Interviewer: The target is a PP2C family protein-serine/threonine phosphatase from Streptomyces, possibly a single domain of it: MPLLNGTERLGVLRLTTQADDARTRENMELLASLIALIIVSKRQSSDSYARLMRTEPLNIAAEMQWHLMPPPTYADSRVAISAAMEPATHASGDAYDYATAGSVVHVSIFDAMGHDTAAGLTAALAMGTCRNTRRQGGSLLDIGEAVENALIKQYGRTRYVTGVLADLDTDTGVLSWVNRGHLPPVLIRDGRSSSQLSCKPAHPMGTALGLKATMCREQLEPGDRIVFYTDGITEARGNGDTELGVERFTDFLIRHHTDGLPVPETLRRLIHTLLHYHDGRLQDDATILICQWLGPADAPTADETDRT

The starting design is a 74-residue minibinder: GIDRIVPATREALRIMAGNSPDTNLSDDELKEIINRVADIDDADEGAAVVKQYFPKRRQTFLRSLYYFVKDKLQ

Co-folded model of the target and the binder:
């Protein structure tokens, strides 16, 4: 299969597969297009390209997710972002993204239907389309439509992705978001209280079921934590064979904050706890991302307040 | 009417769940769901009603079906 970037030929991808039906061929064509996108965006990453060329076909979706998603931690003077993802299989049907552009921080989370290699490719298509549309100046509403159109083009209406697409203005603390058939994010304030960020959702991206998206807004306070997550977190069984649920999950986060644990350690402990009750392997992909607003850009940090 | 919402709801189920056996509800069951959520404006309450017919489905599925039915009722 040729690797193309517009009219530029990047090379040839050769795949060996046990299946040669139309669905498998379409997935391989999508994979070739996504690999070409990675190569163009990371031409100086020869190790990444070499790994993709040696990877078994079923593992290529996992390699692409690795190269597309940002690092699980990010911090500057305005925001702190921490993520954890535990796939149920080699390729996760979940994805997350974040990026900064001036004072705006983008955060998104995706949950693709299914738990197979196709779910991993579906999530990667959603995330890649989101990133490209965002870089072209698209609004959160534009991003939702672009992802829907890309999924319909690739799969018809047979695959969908739920997600939340959000922008945080770090100068003002205004969070704007669109919900595409996903769970509401959780706001944790003062390390003690939680509430859900309710927004009338549009349908999952790729369904074309006709409900229009709503842009919702929330004024944050300095120190607020916005928690984005997938069903794999709340539907995992906790102690006592019941689902963890949103309330116990958020109580876990609050307790570890009160104990003074850093957010990345808190997320590692949450995942470890879930794995413990599931004999080391979850039944569904589990993803959580926490975005903390630290306050206005002009607010002094601890280091910046050391003046006399 | 409700009779036109039933075929639309069945098509939404096919799209969101494929042909999974747990979504093979009768027209009477679909009418029952539509009638029961008609006066429910709280999404958590609406999803709880939908869960009685799809006990193994995730909250994202339940809420999406609730919102689809509410949109068709308007």
């Amino acid at each position: 299969m040729p690797l193309l970037n517009g009219t530029e030929r990047l090379g040839v991808l050769r795949l060996t597969t046990q299946a040669d039906d139309a669905r498998t061929r379409e997935n391989m064509e999508l994979l070739a297009s996504l690999i070409a996108l990675i190569i163009v965006s990371k031409r100086q990453s020869s190790d990444s390209y070499a790994r993709l060329m040696r990877t078994e076909p079923l593992n290529i979706a996992a390699e692409m997710q690795w190269h597309l998603m940002p690092p699980p931690t990010y911090a500057d003077s305005r925001v702190a972002i921490s993520a954890a993802m535990e796939p149920a299989t080699h390729a996760s049907g979940d994805a997350y993204d974040y990026a900064t552009a001036g004072s705006v921080v983008h955060v998104s989370i995706f949950d693709a239907m299914g738990h197979d290699t196709a779910a991993g490719l579906t999530a990667a298509l959603a995330m890649g389309t989101c990133r490209n549309t965002r870089r072209q100046g698209g609004s959160l509403l534009d991003i939702g439509e672009a992802v829907e159109n890309a999924l319909i083009k690739q799969y018809g209406r047979t695959r969908y992705v739920t997600g939340v697409l959000a922008d945080l203005d770090t100068d003002t603390g205004v969070l704007s978001w669109v919900n595409r058939g996903h769970l509401p994010p959780v706001l944790i304030r003062d390390g003690r209280s939680s509430s859900q960020l309710s927004c009338k959702p549009a349908h999952p991206m790729g369904t074309a079921l006709g409900l229009k998206a709503t842009m919702c807004r929330e004024q944050l306070e300095p120190g607020d934590r916005i928690v984005f997550y997938t069903d794999g977190i709340t539907e995992a069984r906790g102690n006592g064979d019941t689902e963890l649920g949103v309330e116990r999950f958020t109580d876990f986060l609050i307790r570890h904050h009160t104990d003074g644990l850093p957010v990345p350690e808190t997320l590692r402990r949450l995942i470890h706890t879930l794995l413990h009750y599931h004999d080391g392997r979850l039944q569904d992909d589990a993803t959580i991302l926490i975005c903390q607003w630290l306050g206005p850009a002009d607010a002094p940090t601890a280091d910046e307040t050391d003046r006399t | 009417g409700i009779d036109r919402i039933v075929p639309a709801t069945r098509e939404a189920l096919r799209i969101m769940a494929g042909n999974s056996p747990d979504t093979n509800l009768s027209d009477d069951e679909l009418k029952e769901i539509i009638n029961r959520v008609a006066d429910i404006d709280d999404a958590d309450e609406g999803a709880a009603v939908v869960k009685q017919y799809f006990p193994k489905r995730r909250q994202t599925f339940l809420r999406s079906l609730y919102y689809f039915v509410k949109d068709k009722l308007q």

What does the site look like?

Designer: All structures and binding effects here are computed, and none is measured. The target presents an acidic cluster of Asp111, Asp231, Glu235 and Asp284, and a largely nonpolar surface that includes Pro201, Pro204, Leu209 and Leu211. The binder reaches the acids with Arg58, in a loop, and lays helix 4 along the nonpolar surface. Its helix 1 meets the target's Arg157, Tyr160, Thr207 and Leu209.

Interviewer: The first trial mutates the binder's helix 2 with Arg36Lys. What happens?

Designer: Predicted binding is essentially unchanged. Neither side chain makes a lasting contact with the target, and the positive charge is preserved. The starting design remains the running best.

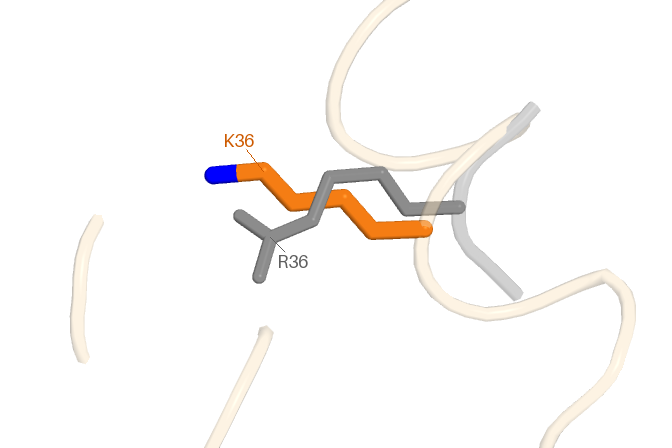
Arg36Lys, with the old side chain gray and the new one orange; target residues, blue in close-ups, are too distant to appear here. These views use one predicted model apiece and draw its polar contacts as dashes; the text counts only contacts that most of the models share.

Interviewer: What about Phe68Ser, in helix 4?

Designer: That design is predicted to bind more weakly, so it is dropped. The phenylalanine ring rests against the target's His203 and Leu209, whereas the small, polar serine only grazes His203. Lost nonpolar packing is the likely cause. Elsewhere, the binder's Met16 loses its backbone hydrogen bond to target Tyr160.

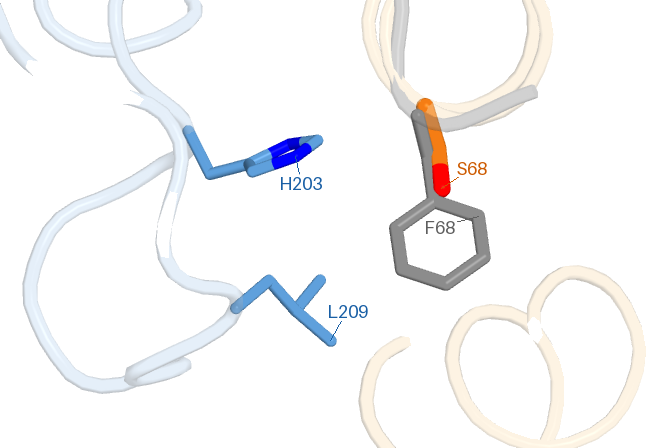
Phe68Ser beside the target's His203 and Leu209.

Interviewer: How do Thr60Tyr and Tyr67Ile fare together, in the same helix?

Designer: They score far below the running best. The binder's Thr60 fits against target Thr162, His182 and Leu183 and hydrogen-bonds to Asp231, while its Tyr67 lies on target Pro201. The mutant cannot be placed reliably on the target. A tyrosine may be too bulky for the threonine's niche, but either mutation could be responsible.

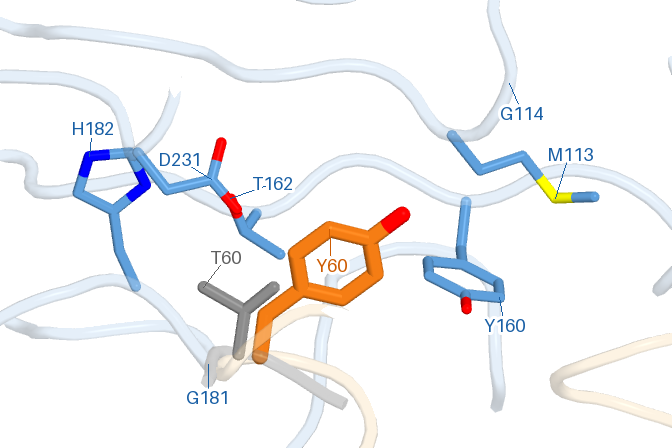
Thr60Tyr among target residues including Thr162, His182 and Asp231.

Interviewer: And Ile15Arg in helix 1, with Arg58Asp in the loop?

Designer: Predicted binding is greatly reduced. The binder's Ile15 touches target Arg157 and Thr207, and its Arg58 forms salt bridges across the acidic cluster. No dependable bound arrangement emerges for the mutant. Each mutation would bring like charges together, so repulsion is plausible at either spot.

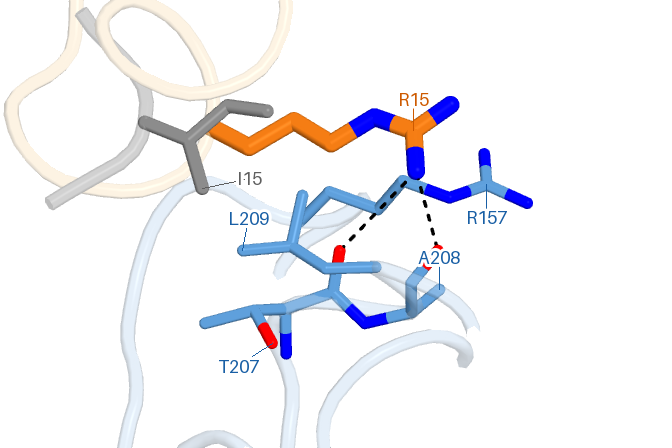
Ile15Arg with the target's Arg157, Thr207, Ala208 and Leu209.

Interviewer: What does Arg58Lys do when paired with Gln59Lys?

Designer: The pair scores about level with the running best and is not kept. The binder's Lys58 retains salt bridges to target Asp111 and Asp284, though not to Asp231 or Glu235. Its Lys59, at the start of helix 4, keeps the backbone hydrogen bond to target Glu235, adds another to Asp231 and leans on Leu183. Lysine seems an adequate positive charge at position 58, at least with this neighbor.

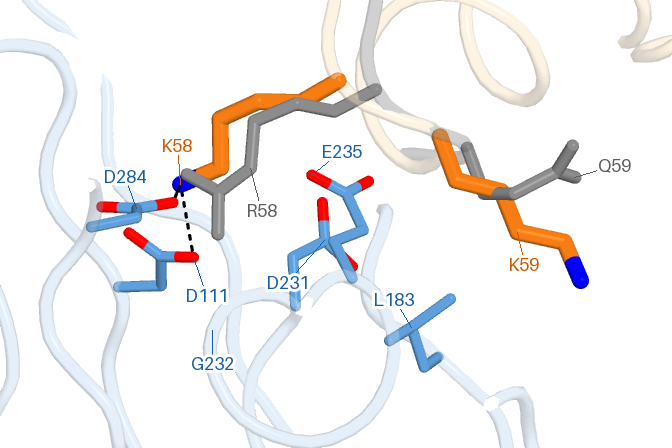
Arg58Lys and Gln59Lys with target residues including Asp111, Leu183, Asp231, Glu235 and Asp284.

Interviewer: Next comes Ile15Val, together with Arg36Lys. What is the result?

Designer: This design is predicted to bind more tightly and becomes the running best, carrying both mutations. Val15 keeps the isoleucine's contacts with target Arg157 and Thr207 and adds Leu209, while the binder's Glu11 gains a salt bridge to that same arginine. Lys36 still has no stable contact and made little difference alone, so the valine probably accounts for the gain. Its smaller size may let helix 1 settle more comfortably.

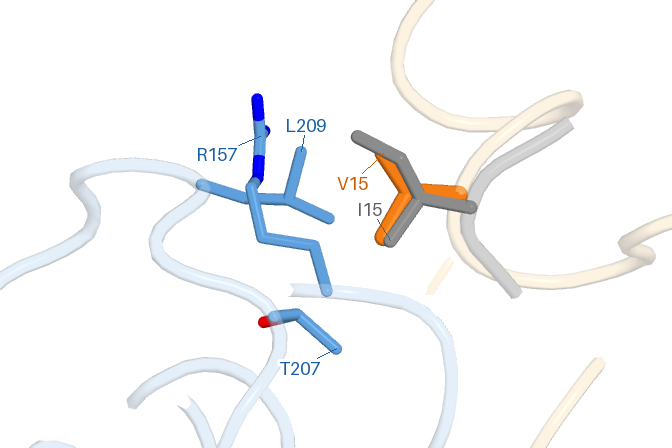
Ile15Val beside the target's Arg157, Thr207 and Leu209.

Interviewer: How does Phe68Met compare with that design?

Designer: It is expected to be a weaker binder. Methionine still reaches target His203 but not Leu209, and the binder's Met16 also loses touch with that leucine. Being nonpolar is apparently not enough, since a flexible chain may not cover the surface as a broad ring does.

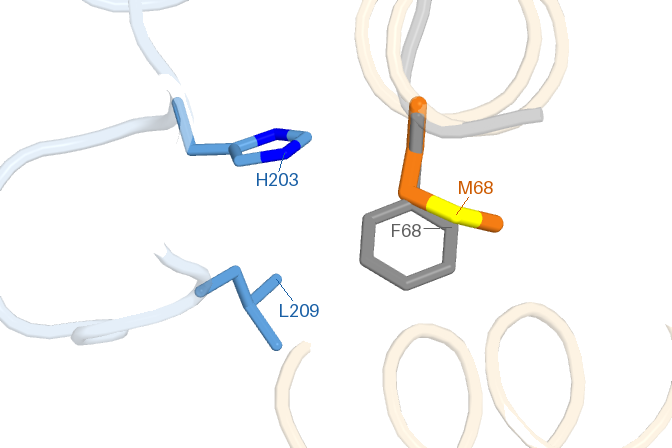
Phe68Met beside the target's His203 and Leu209.

Interviewer: What follows from Arg58Leu with Gln59Met?

Designer: The predicted effect is strongly negative, and the binder's placement becomes uncertain. In the running best, Arg58 pairs with target Asp111, Asp231 and Asp284, and Gln59 has a backbone hydrogen bond to target Glu235. Leucine cannot form salt bridges, which probably matters, although the methionine may contribute too.

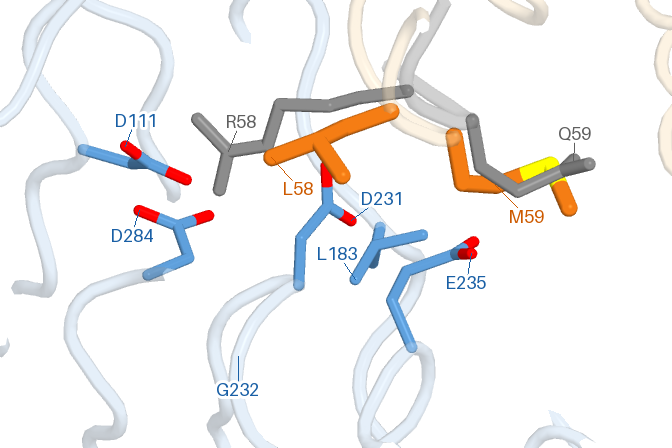
Arg58Leu and Gln59Met with target residues including Asp111, Asp231, Glu235 and Asp284.

Interviewer: And Arg58Pro by itself?

Designer: It scores far below the running best. The salt bridges vanish, and proline only brushes target Asp231 and Glu235. Proline may also distort the loop, but a need for positive charge would fit the aspartate, leucine and lysine variants as well.

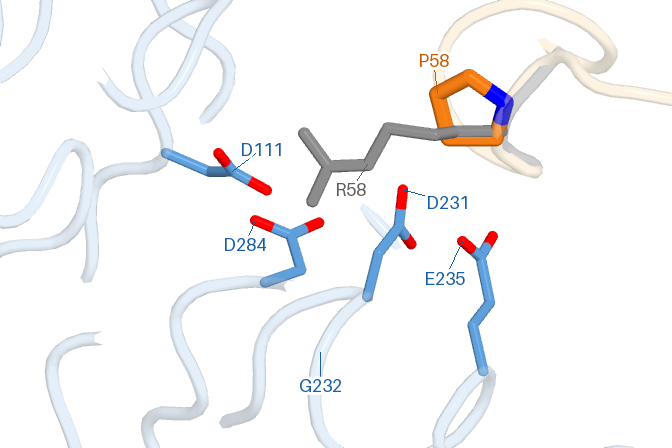
Arg58Pro with the target's Asp111, Asp231, Gly232, Glu235 and Asp284.

Interviewer: What about Arg63Tyr and Phe68Arg, both in helix 4?

Designer: Predicted binding is reduced. Arg63 rests on target Pro184, whereas tyrosine only skims it and Leu183. Arg68 keeps the ring's contacts with target His203 and Leu209 and even hydrogen-bonds to the Leu209 backbone. However, the binder's Val15 and Met16 both lose that leucine, and Met16 loses its bond to target Tyr160. The cost may lie in unsettling helix 1, though the two mutations cannot be separated.

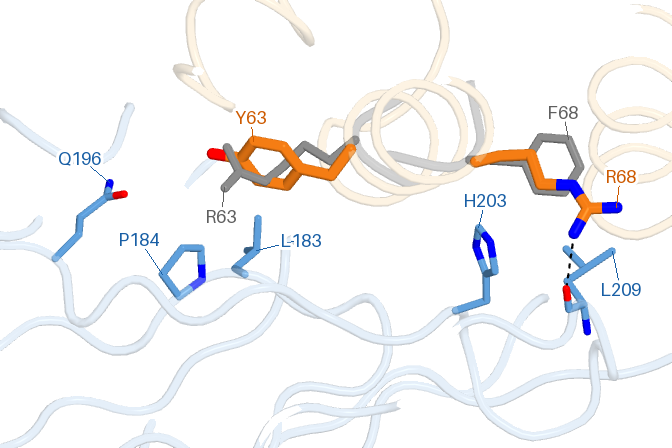
Phe68Arg and Arg63Tyr with the target's Leu183, Pro184, Gln196, His203 and Leu209.

Interviewer: How does Ser64Asn do, in the same helix?

Designer: Predicted binding is improved, and Asn64 joins the running best. Serine contacts target Pro204. The longer asparagine keeps that contact and also reaches target Gly181, lying against it and hydrogen-bonding to its backbone. The binder's Gln59 gains contact with target Leu183 too. The asparagine seems to fill space that serine leaves open.

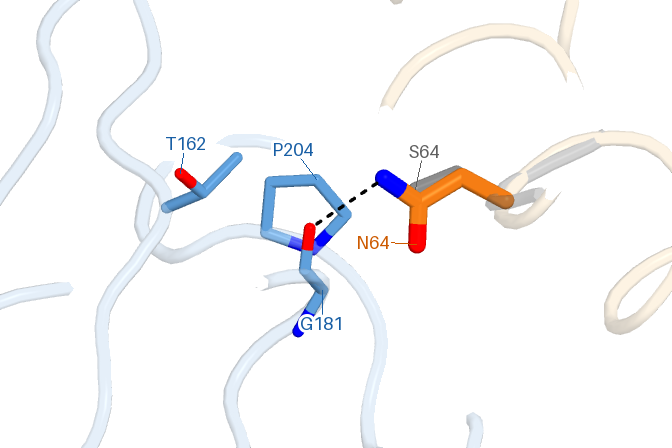
Ser64Asn beside the target's Thr162, Gly181 and Pro204.

Interviewer: What happens with Thr9Ile and Met16Leu, in helix 1?

Designer: The predicted effect is positive, and both are carried forward. Leu16 preserves the backbone hydrogen bond to target Tyr160 and the contact with Leu209, and now nestles against Tyr160 as well. The binder's Phe68 trades target His203 for Leu211. Position 9 has no persistent contact before or after, so a snugger fit of the branched leucine is the likelier explanation, but neither mutation is tested alone.

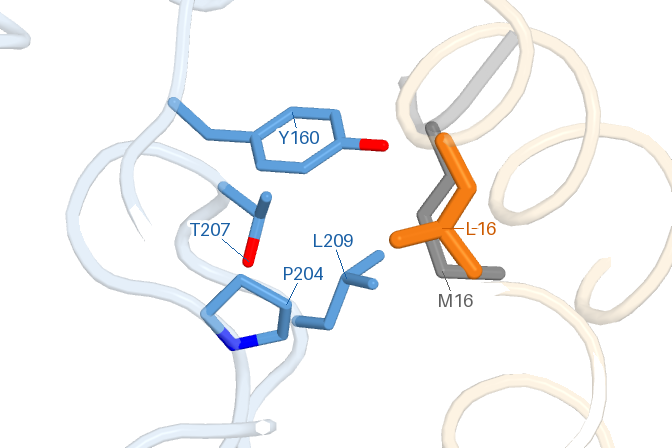
Met16Leu with the target's Tyr160, Pro204, Thr207 and Leu209.

Interviewer: And Asn64Ile?

Designer: Predicted binding is about the same, so asparagine stays. Isoleucine gives up the hydrogen bond to target Gly181, but still touches Gly181 and Pro204 and adds Pro201. This suggests that the hydrogen bond is dispensable when nonpolar packing takes its place.

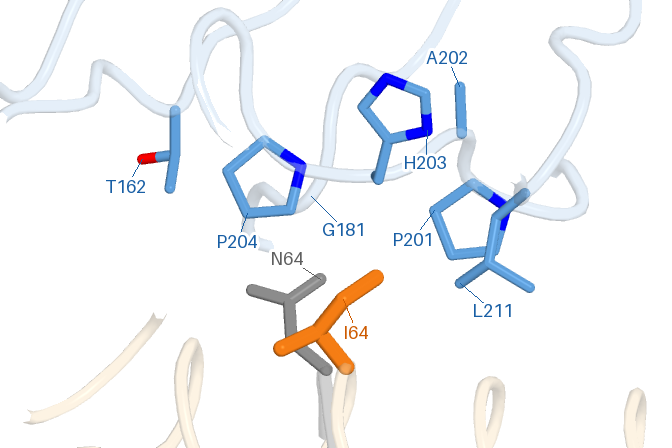
Asn64Ile among target residues including Gly181, Pro201 and Pro204.

Interviewer: What do Thr60Ser and Arg63Lys do together?

Designer: The predicted effect is roughly neutral, and neither is kept. Serine retains the hydroxyl group and the side-chain and backbone hydrogen bonds to target Asp231, while losing threonine's packing against Leu183 and Asp231. Lys63 replaces the arginine's firm contact with target Pro184 by glancing ones with Leu183, Pro184 and Gln196. The hydrogen bonds appear to matter more here than the packing.

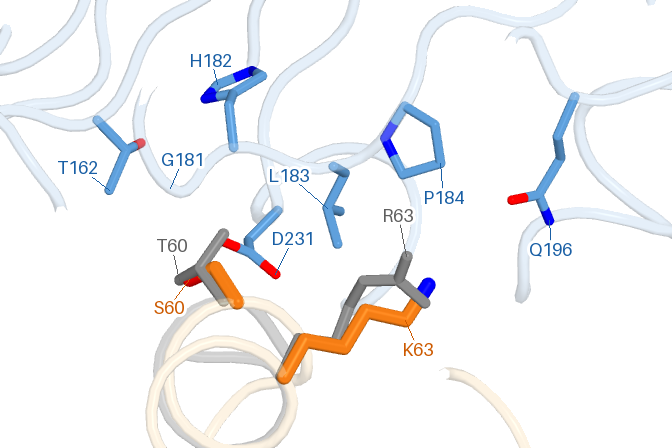
Thr60Ser and Arg63Lys with target residues including Leu183, Pro184, Gln196 and Asp231.

Interviewer: How about Leu16Gln with Gln59His?

Designer: That design is expected to be a much weaker binder. Gln16 still lies against target Tyr160, but loses the backbone hydrogen bond to it and the contact with Leu209. His59 makes a backbone hydrogen bond to target Glu235, which Gln59 only grazes in the running best. The binder's Phe68 also shifts from target Leu211 back to His203. A polar amide probably suits the leucine's spot poorly, though the histidine cannot be ruled out.

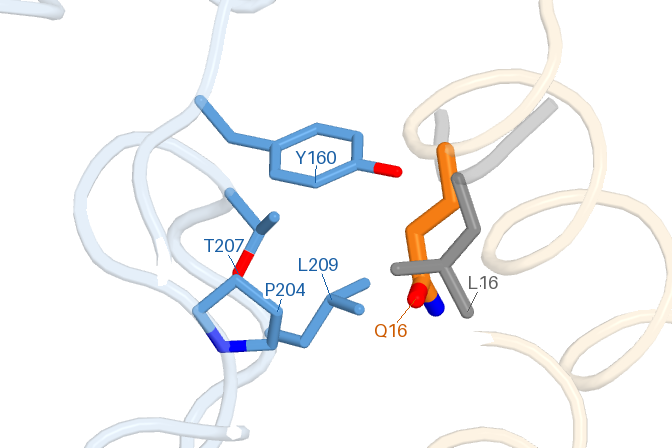
Leu16Gln with the target's Tyr160, Pro204, Thr207 and Leu209.

Interviewer: And Glu11Lys with Leu16Met?

Designer: The pair is predicted to bind more weakly and is set aside. Glu11's salt bridge with target Arg157 gives way to a lysine near that positive charge. Met16 keeps the backbone hydrogen bond to target Tyr160 and the contact with Leu209, but no longer packs against the tyrosine. Repulsion and looser packing may both contribute.

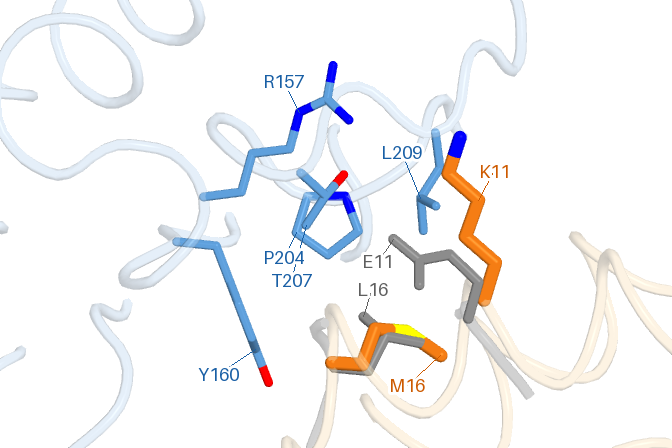
Leu16Met and Glu11Lys with target residues including Arg157, Tyr160 and Leu209.

Interviewer: Which design is best overall?

Designer: The one carrying Thr9Ile, Ile15Val, Met16Leu, Arg36Lys and Ser64Asn. It is predicted to bind far more tightly than the start, and its interface is modelled with confidence. Its sequence is: GIDRIVPAIREALRVLAGNSPDTNLSDDELKEIINKVADIDDADEGAAVVKQYFPKRRQTFLRNLYYFVKDKLQ

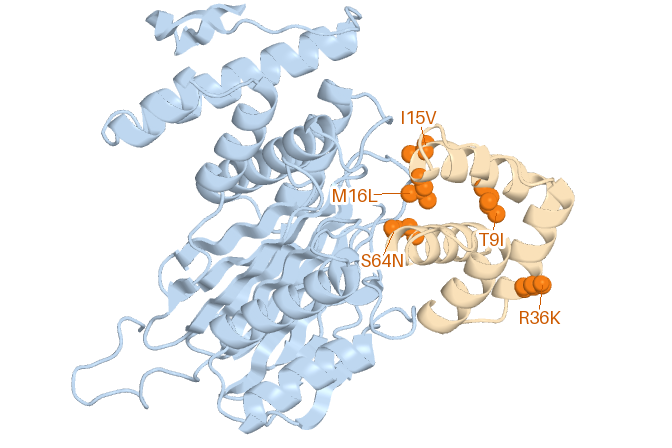
The final complex, with the target pale blue, the binder pale orange and side chains that differ from the start as orange spheres.

Interviewer: So what does this target want from a binder?

Designer: The predictions favor a positive side chain at binder position 58, facing the acidic cluster, and a small hydroxyl residue at 60 to hydrogen-bond with target Asp231. Further along helix 4, they favor asparagine or isoleucine over serine at 64, and phenylalanine at 68 against target Leu209. On helix 1, they favor glutamate at 11 opposite target Arg157, valine at 15 by Thr207, and leucine at 16 against Tyr160 and Leu209, though these preferences come from paired mutations.

They argue against losing the charge at 58 or replacing the ring at 68. With less certainty, because other mutations came along, they also disfavor bulk at 60, positive charge at 11 or 15, and a polar side chain at 16.